# Minibinder edits at the N-terminal site of Hcp1

An aspartate on a β-strand near the N-terminus of Hcp1, a protein from Betaproteobacteria, placed a negative charge among the nonpolar side chains of the site examined here. The binder was a helical protein of 85 residues. All structures and binding outcomes below were computed, and none was measured experimentally.

Target sequence: MAIGDIFLKVEGSRSGPIKGEAQDMLHKSEIDVLAWTWGMQGNASATATAASGRAGANQVALKELVVTKLVDRASTGLMSALRTNEPIKQAVLTARKAGGAKAVEYLTITLSNARISALELEGAGGGEQAAIERVSFAFQKITVEYRGQSESGGSSATSQFETDISPK

Starting binder: SLRRVLRRIIATEAFRGANSYGVKLRLARIMFRYLPEPYATDFLAAVMGKDGERMLRVLEEARIRDPRRARNMREDLEELLELIQ

Predicted starting complex, target first:
């Protein structure tokens, strides 16, 4: 993946927006993100599938979204939200290519009805001290949207995946 | 090489000047993509202090052995360099 920007917007049910320090005109006061991970784990073992007696959504584990960021002004709000178990109405992660004629937001991950489940701080030694923060989000629903980019730099067709943790 | 491209980025006005936050952030994202811990975090500290010699040292200490990973990292660094020159 080439050079790009990553933003996170967090809307707490009681505290409202948990503001970071992003200066982008379209994502002002959102959280600048260094890295993120999300995934799902299926059970592909034929023996485990037969032993469980049921295949499908109950055998797919949805991982939490983990975000790595610099400690910034959002950090204390995220700490408070974790400490008080505040419902997070929505958390939106946006990934965008830099340097194009139009900035295409090619990936959007939306968590609905989320909770902050973990927050870890880590300091780095050496010359100037830096602190990073890893924040984990549990959620009831996740939506992943992808937008392709045309050769002219505009966006093209979109695709979407959405799932709930509750079986339907 | 990775060292040579990184040295060129460090020498740019975009990195050395007053409005370097965006370049630092993009460098940090590249390092978190390709370097294992603790090197990604150590690099971040060096970047925030504009310590170019430490940045180069951390890259060398990380000893990226996978040639595909090294090539991909170099390409991302070259793209950043082109963007900021």
């Amino acid at each position: 993946m080439a050079i790009g920007d990553i933003f996170l917007k967090v809307e707490g049910s009681r505290s409202g927006p948990i503001k970071g320090e992003a200066q982008d005109m379209l994502h002002k006061s959102e959280i600048d993100v260094l890295a993120w991970t999300w995934g799902m784990q299926g059970n592909a073992s034929a023996t485990a599938t037969a032993a469980s007696g049921r295949a499908g959504a109950n055998q797919v584990a949805l991982k939490e979204l983990v975000v790595t960021k610099l400690v910034d002004r959002a950090s204390t709000g995220l700490m408070s939200a974790l400490r008080t178990n505040e419902p997070i109405k929505q958390a939106v992660l946006t990934a965008r290519k830099a340097g194009g004629a139009k900035a295409v937001e090619y990936l959007t991950i939306t968590l609905s009805n989320a909770r902050i489940s973990a927050l870890e701080l880590e300091g780095a030694g050496g010359g100037e001290q830096a602190a990073i923060e890893r924040v984990s989000f549990a959620f009831q629903k996740i939506t992943v949207e992808y937008r392709g980019q045309s050769e002219s730099g505009g966006s093209s067709a979109t695709s979407q995946f959405e799932t709930d943790i509750s079986p339907k | 090489s990775l060292r040579r491209v990184l040295r060129r980025i460090i020498a740019t006005e975009a990195f050395r000047g007053a409005n370097s936050y965006g370049v630092k952030l993009r460098l940090a994202r590249i390092m978190f993509r390709y370097l294992p811990e603790p090197y990604a975090t150590d690099f971040l500290a060096a970047v925030m202090g504009k310590d170019g010699e430490r940045m180069l040292r951390v890259l060398e200490e990380a000893r990226i052995r996978d040639p595909r990973r090294a090539r991909n990292m170099r390409e991302d660094l070259e793209e950043l360099l082109e963007l900021i020159q």

In the starting model, binder helix 2 formed salt bridges from Arg26 and Arg29 to that aspartate, target Asp5. Helix 3 lay against target Leu70, Ile132 and Arg134, and helix 5 against target Ala2 and Ile3.

## Helix 2 and the target's strands

The first variant combined Arg29Asn and Phe32Leu, and predicted binding moved sharply downward. Binder Arg29 had paired with target Asp5, rested against Ile6 and Leu34, and hydrogen-bonded to the backbone of Gly4, Ile6 and Val33. Binder Phe32 had covered target Leu34 and Thr68. The variant could not be placed reliably on the target. Both replacements were smaller and probably could not span these contacts, but their effects were not separable.

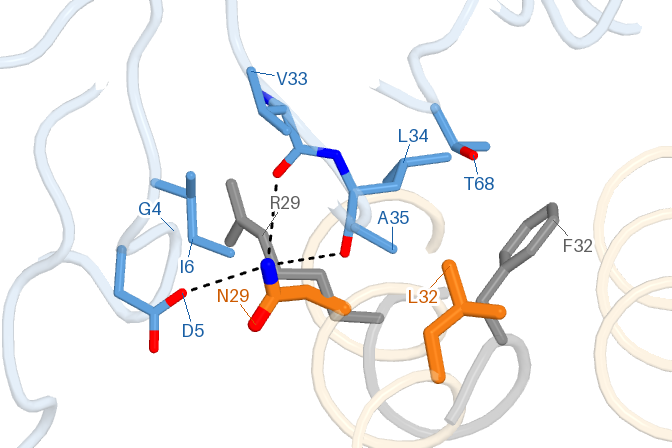
Arg29Asn and Phe32Leu near target Asp5, Ile6, Leu34 and Thr68, with old side chains in gray, new ones in orange and target residues in blue. The close-ups each come from a single predicted structure, whose polar contacts are dashed; some don't hold up in repeat predictions, and the text doesn't count them.

The predicted effect of Ile10Gln, Tyr21Arg and Arg26Asn on affinity was beneficial. Binder Tyr21 had only grazed target Asp32 and Leu70, whereas Arg21 formed a salt bridge with Asp32. Binder Asn26 gave up the bridge to target Asp5, Arg29 lost its hydrogen bond to target Gly4, and position 10 made no lasting contact in either form. The new charge pair was a plausible source of the gain, though it was not tested alone. All three edits were carried forward in the best design so far.

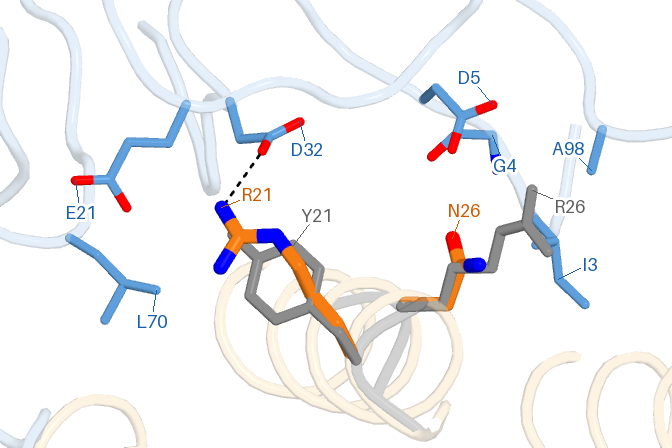
Arg26Asn and Tyr21Arg near target Ile3, Asp5, Asp32 and Leu70.

With Arg21Gln, Met48Leu and Asp76Gly, the binder was predicted to bind far less tightly. Binder Arg21 had paired with target Asp32, Met48 had brushed target Leu70, and Asp76 had rested against target Ala2. No dependable bound arrangement emerged. Glutamine could not supply the charge, and glycine may have loosened helix 5.

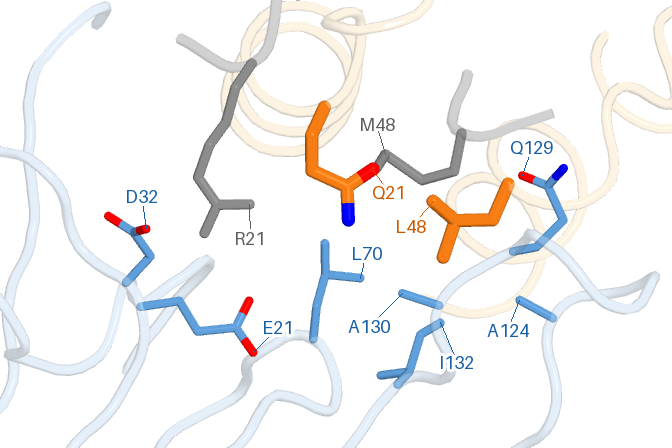
Met48Leu and Arg21Gln near target Asp32, Leu70 and Ala130.

The binder bearing Arg21Lys, Ala28Ile and Arg29Tyr was expected to engage the target much less tightly than the best design so far. Its position on the target was again uncertain. Lysine kept the charge that had faced target Asp32, and isoleucine added bulk where binder Ala28 had skimmed target Leu34. Tyrosine could not reproduce the salt bridge from binder Arg29 to target Asp5, a likely but unproven cause.

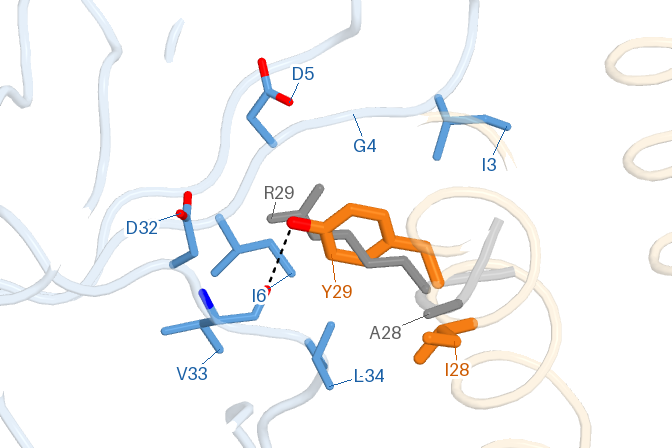
Arg29Tyr and Ala28Ile near target Asp5, Ile6, Val33 and Leu34.

## The surface around target Leu70 and Ala130

Met48Gln, Arg54Gln and Leu83Gln greatly weakened the modelled interaction. Binder position 48, previously in light contact with target Leu70, now lay against Ala130. Binder Gln54 lost the hydrogen bond that arginine had made to the backbone of target Gly125, and position 83 exchanged a marginal contact with target Ala98 for one with Ile3. Polar amides at 48 and 83 may have suited these nonpolar neighbours poorly.

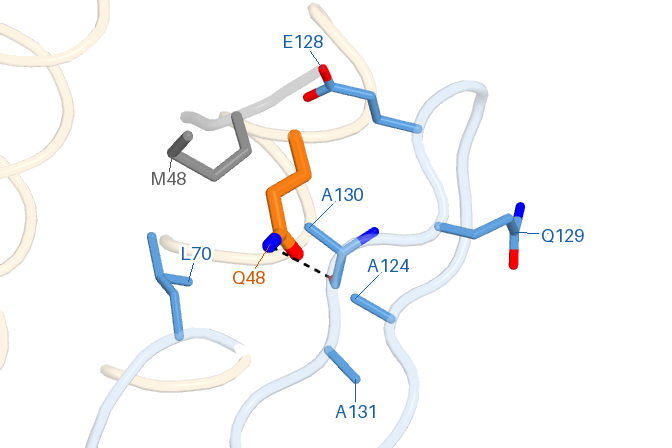
Met48Gln near target Leu70, Ala124 and Ala130.

For Met48Lys with Leu80Glu, predicted binding fell steeply. Binder Lys48 also settled against target Ala130, while Glu80 retained little of leucine's contact with target Ile3. Binder Glu79 left Ile3 and hydrogen-bonded to the backbone of target Met1, and Arg29 gained contact with Ile3. Both edits put charges beside nonpolar groups, which probably carried a cost in shedding water.

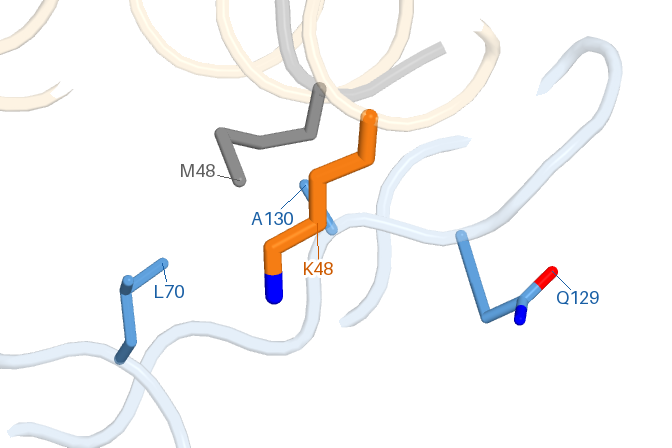
Met48Lys near target Leu70, Gln129 and Ala130.

## The Leu34 patch and the N-terminal loop

The expected effect of Phe32Val, Asp76Val and Glu79Val on affinity was strongly detrimental. Binder Phe32 had spanned target Leu34, Ala35 and Thr68, while Asp76 and Glu79 had lain along the target's N-terminal loop. The modelling gave no trustworthy complex. Valine has a short reach and favors helices only weakly, so lost coverage or a less stable fold could have contributed.

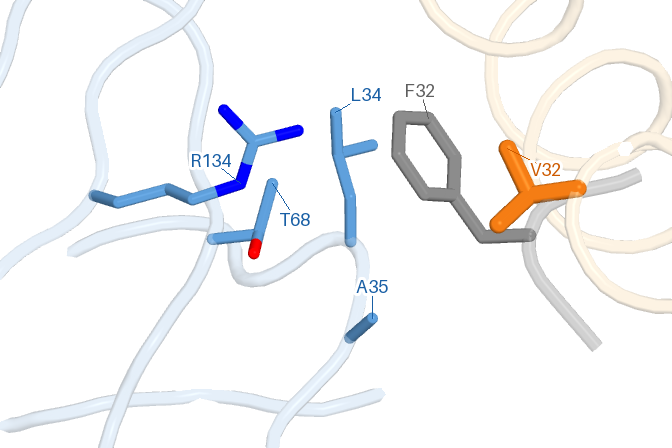
Phe32Val near target Leu34, Ala35 and Thr68.

With Phe32Met, Glu79Asp and Leu80Met, the binder appeared in the model to bind much less tightly. Binder Met32 kept contact with target Leu34 but not Ala35 or Thr68. The shorter Asp79 lost target Ala2 and Ile3, although Met80 still met Ile3. Binder Asn26 and Arg29 gained hydrogen bonds to the backbone of target Gly4, but Arg29 lost its bridge to Asp5, and binder Glu37 came close to the like-charged target Glu122. The added bonds apparently did not offset these costs.

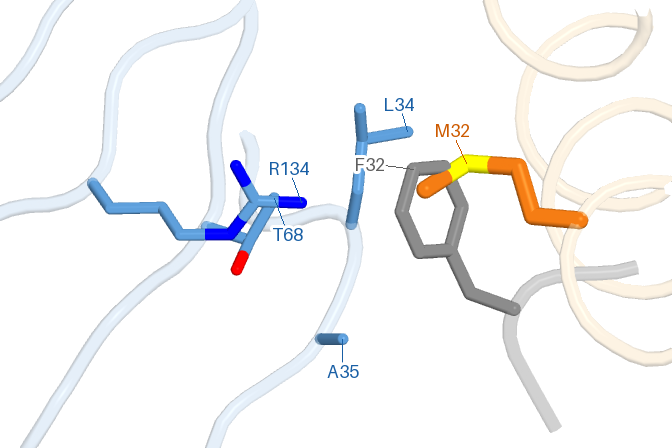
Phe32Met near target Leu34, Ala35 and Thr68.

## Target Asp32 and the face opposite helix 3

The binder bearing Arg21Tyr and Gly49Arg was predicted to engage the target far less tightly than the best design so far. The first edit removed the charge paired with target Asp32, and the second introduced a large side chain where glycine had made no persistent contact. No reliable placement was found. Because the starting binder had docked with Tyr21, the tyrosine alone did not readily explain this.

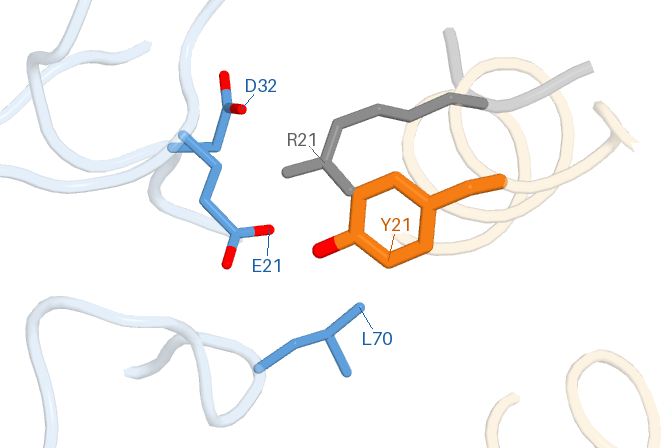
Arg21Tyr near target Glu21, Asp32 and Leu70.

Thr41Trp and Glu79Gln substantially weakened the computed interaction. Binder Trp41 kept threonine's contact with target Ile132 and added Glu122, while Gln79 kept target Ile3 but lost Ala2. The hydrogen bond from binder Arg54 to target Gly125 also disappeared. The large indole ring may have displaced helix 3, although these contacts did not clearly account for so large a decline.

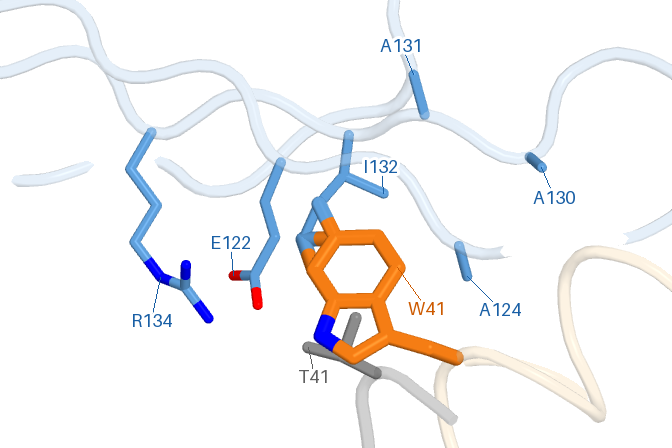
Thr41Trp near target Glu122, Ala124 and Ile132.

Arg21Leu, Glu37Gln and Glu79Asp sent predicted binding far downward. The binder's salt bridges from position 21 to target Asp32 and from position 37 to target Arg134 both vanished, and neither neutral replacement found a stable partner. Binder Asp79 lost target Ala2 and only just reached Ile3. The loss of complementary charges offered a reasonable explanation.

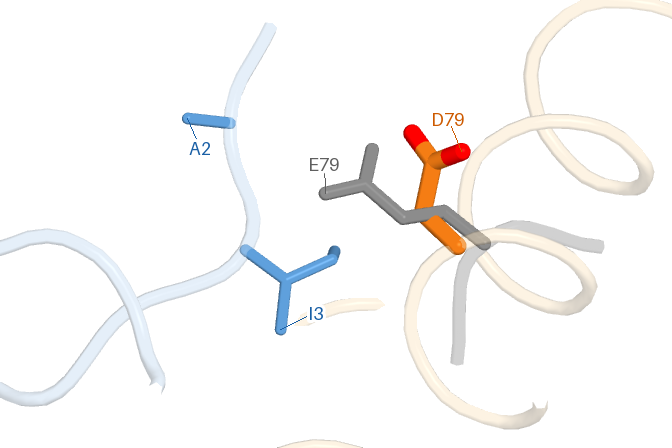
Glu79Asp near target Ala2 and Ile3.

The computed effect of Leu44Thr and Glu61Arg on affinity was favorable. Binder Leu44 had contacted target Leu70 and Ile132, and the smaller threonine kept only Ile132. Position 61 made no sustained contact before or after. Elsewhere, binder Ala28 closed against target Leu34 and Thr41 reached target Glu122. A smaller side chain may have let the helices settle differently, but the contacts did not establish the cause. Both edits joined the best design so far.

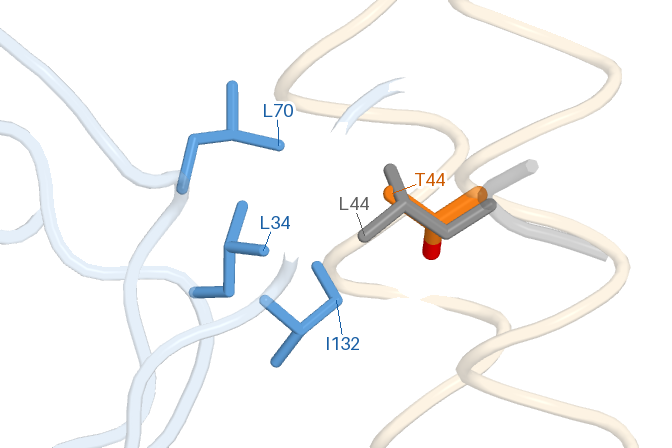
Leu44Thr near target Leu34, Leu70 and Ile132.

## Target Asp5 and its neighbours

With Asn26Asp, Glu37Met and Glu79Gly, the binder was expected to bind far less tightly. Binder Asp26 still met target Ile3 but brought a negative charge close to Asp5. Met37 replaced the salt bridge to target Arg134 with faint contacts to Arg134 and Thr68, and Gly79 only skimmed target Met1 and Ala2. Target Ile3 gained binder Arg29 and Arg33 as neighbours but lost Leu83. Repulsion, a missing charge pair and poorer loop coverage could each have contributed.

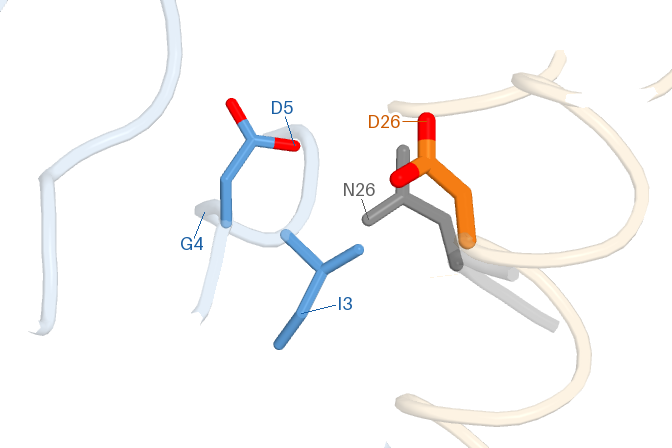
Asn26Asp near target Ile3, Gly4 and Asp5.

The binder bearing Asn26Arg and Thr41Val was predicted to engage the target more tightly than the best design so far. Binder position 26 traded its contact with target Ile3 for a restored salt bridge to Asp5 and a contact with Ala98. Val41 kept target Ile132 and released Glu122. Binder Arg29 gained contact with target Ile6, while Ala28 drew back from target Leu34 and Arg54 lost its bond to target Gly125.

Both replacements matched their partners chemically, arginine with a carboxylate and valine with an isoleucine, and both were carried forward. Neither could be credited alone, particularly as an earlier gain had accompanied the removal of Arg26.

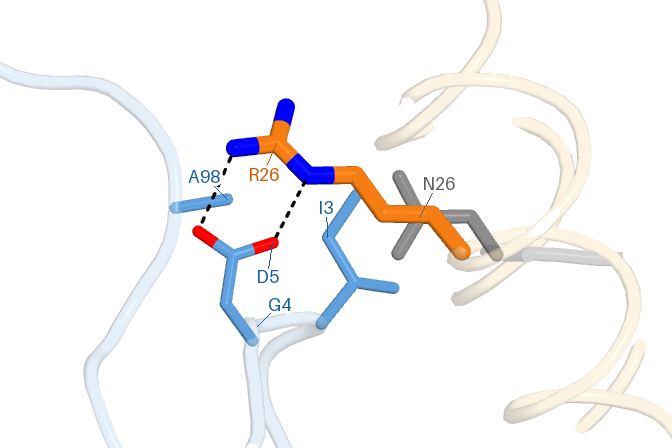
Asn26Arg near target Ile3, Asp5 and Ala98.

Ala28Val and Arg33Lys left the modelled interaction about as strong as before. Binder Val28 made fuller contact with target Leu34, while Lys33 stayed against target Met1 but lost arginine's hydrogen bond to the Ala2 backbone. Binder Arg29 gained a bond to the backbone of target Ile6, and Ala45 met target Ala124. Small gains and losses may have cancelled, and the edits were not retained.

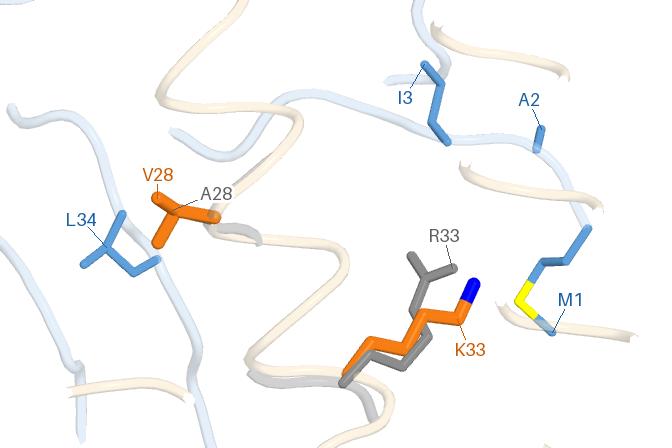
Arg33Lys and Ala28Val near target Met1, Ala2 and Leu34.

For Arg21Glu with Ala28Val, predicted binding moved downward. Binder Val28 again contacted target Leu34, but the new glutamate made no lasting contact, and binder Arg29 took up a salt bridge with target Asp32. Since Ala28Val had been tolerated in the preceding variant, the charge reversal was the likelier cause. Neither edit was kept.

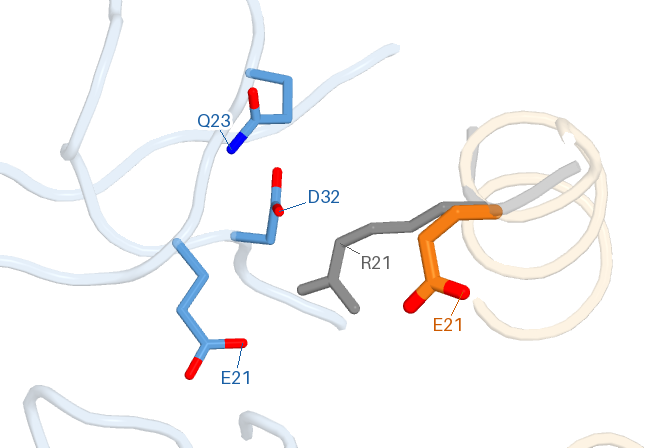
Binder edit Arg21Glu near target Glu21, Gln23 and Asp32.

## The whole interface

The best design overall carried Ile10Gln, Tyr21Arg, Thr41Val, Leu44Thr and Glu61Arg, with position 26 back at its original arginine. It was predicted to bind far better than the starting binder, and its interface was modelled with confidence.

Final binder: SLRRVLRRIQATEAFRGANSRGVKLRLARIMFRYLPEPYAVDFTAAVMGKDGERMLRVLERARIRDPRRARNMREDLEELLELIQ

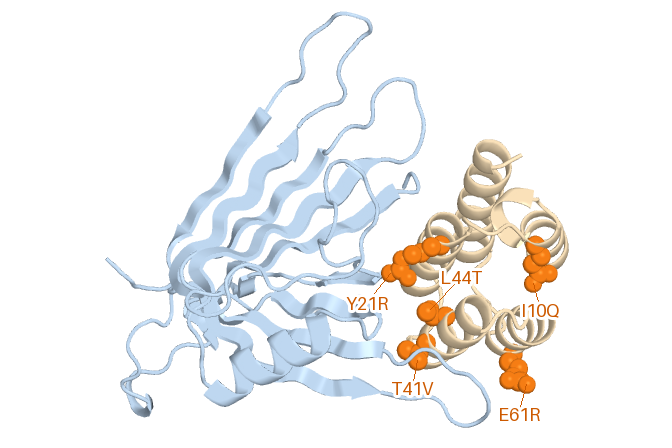
The final complex, with the target in pale blue, the binder in pale orange and side chains that differ from the start as orange spheres.

The predictions favored complementary charges across the site: binder Arg21 opposite target Asp32, Arg26 and Arg29 opposite target Asp5, and Glu37 opposite target Arg134. Arg29 also hydrogen-bonded to the target backbone, whereas position 26 could accommodate asparagine. Because edits always came in groups, these preferences remained inferences.

Nonpolar contacts completed the favored interface. The ring of binder Phe32 covered target Leu34, Ala35 and Thr68, compact Val41 and Thr44 flanked target Ile132, and Met48 met target Leu70 and Ala130. Binder Ile30, Leu80 and Leu83 gathered around target Ile3, together with Asp76 and the long side chain of Glu79.

The predictions argued against acidic residues at binder positions 21 and 26, replacement of Arg29 or Phe32, and loss of the charge at 37. They also disfavored a bulky ring at 41, polar or charged groups at 48, 80 and 83, and shorter side chains at 79.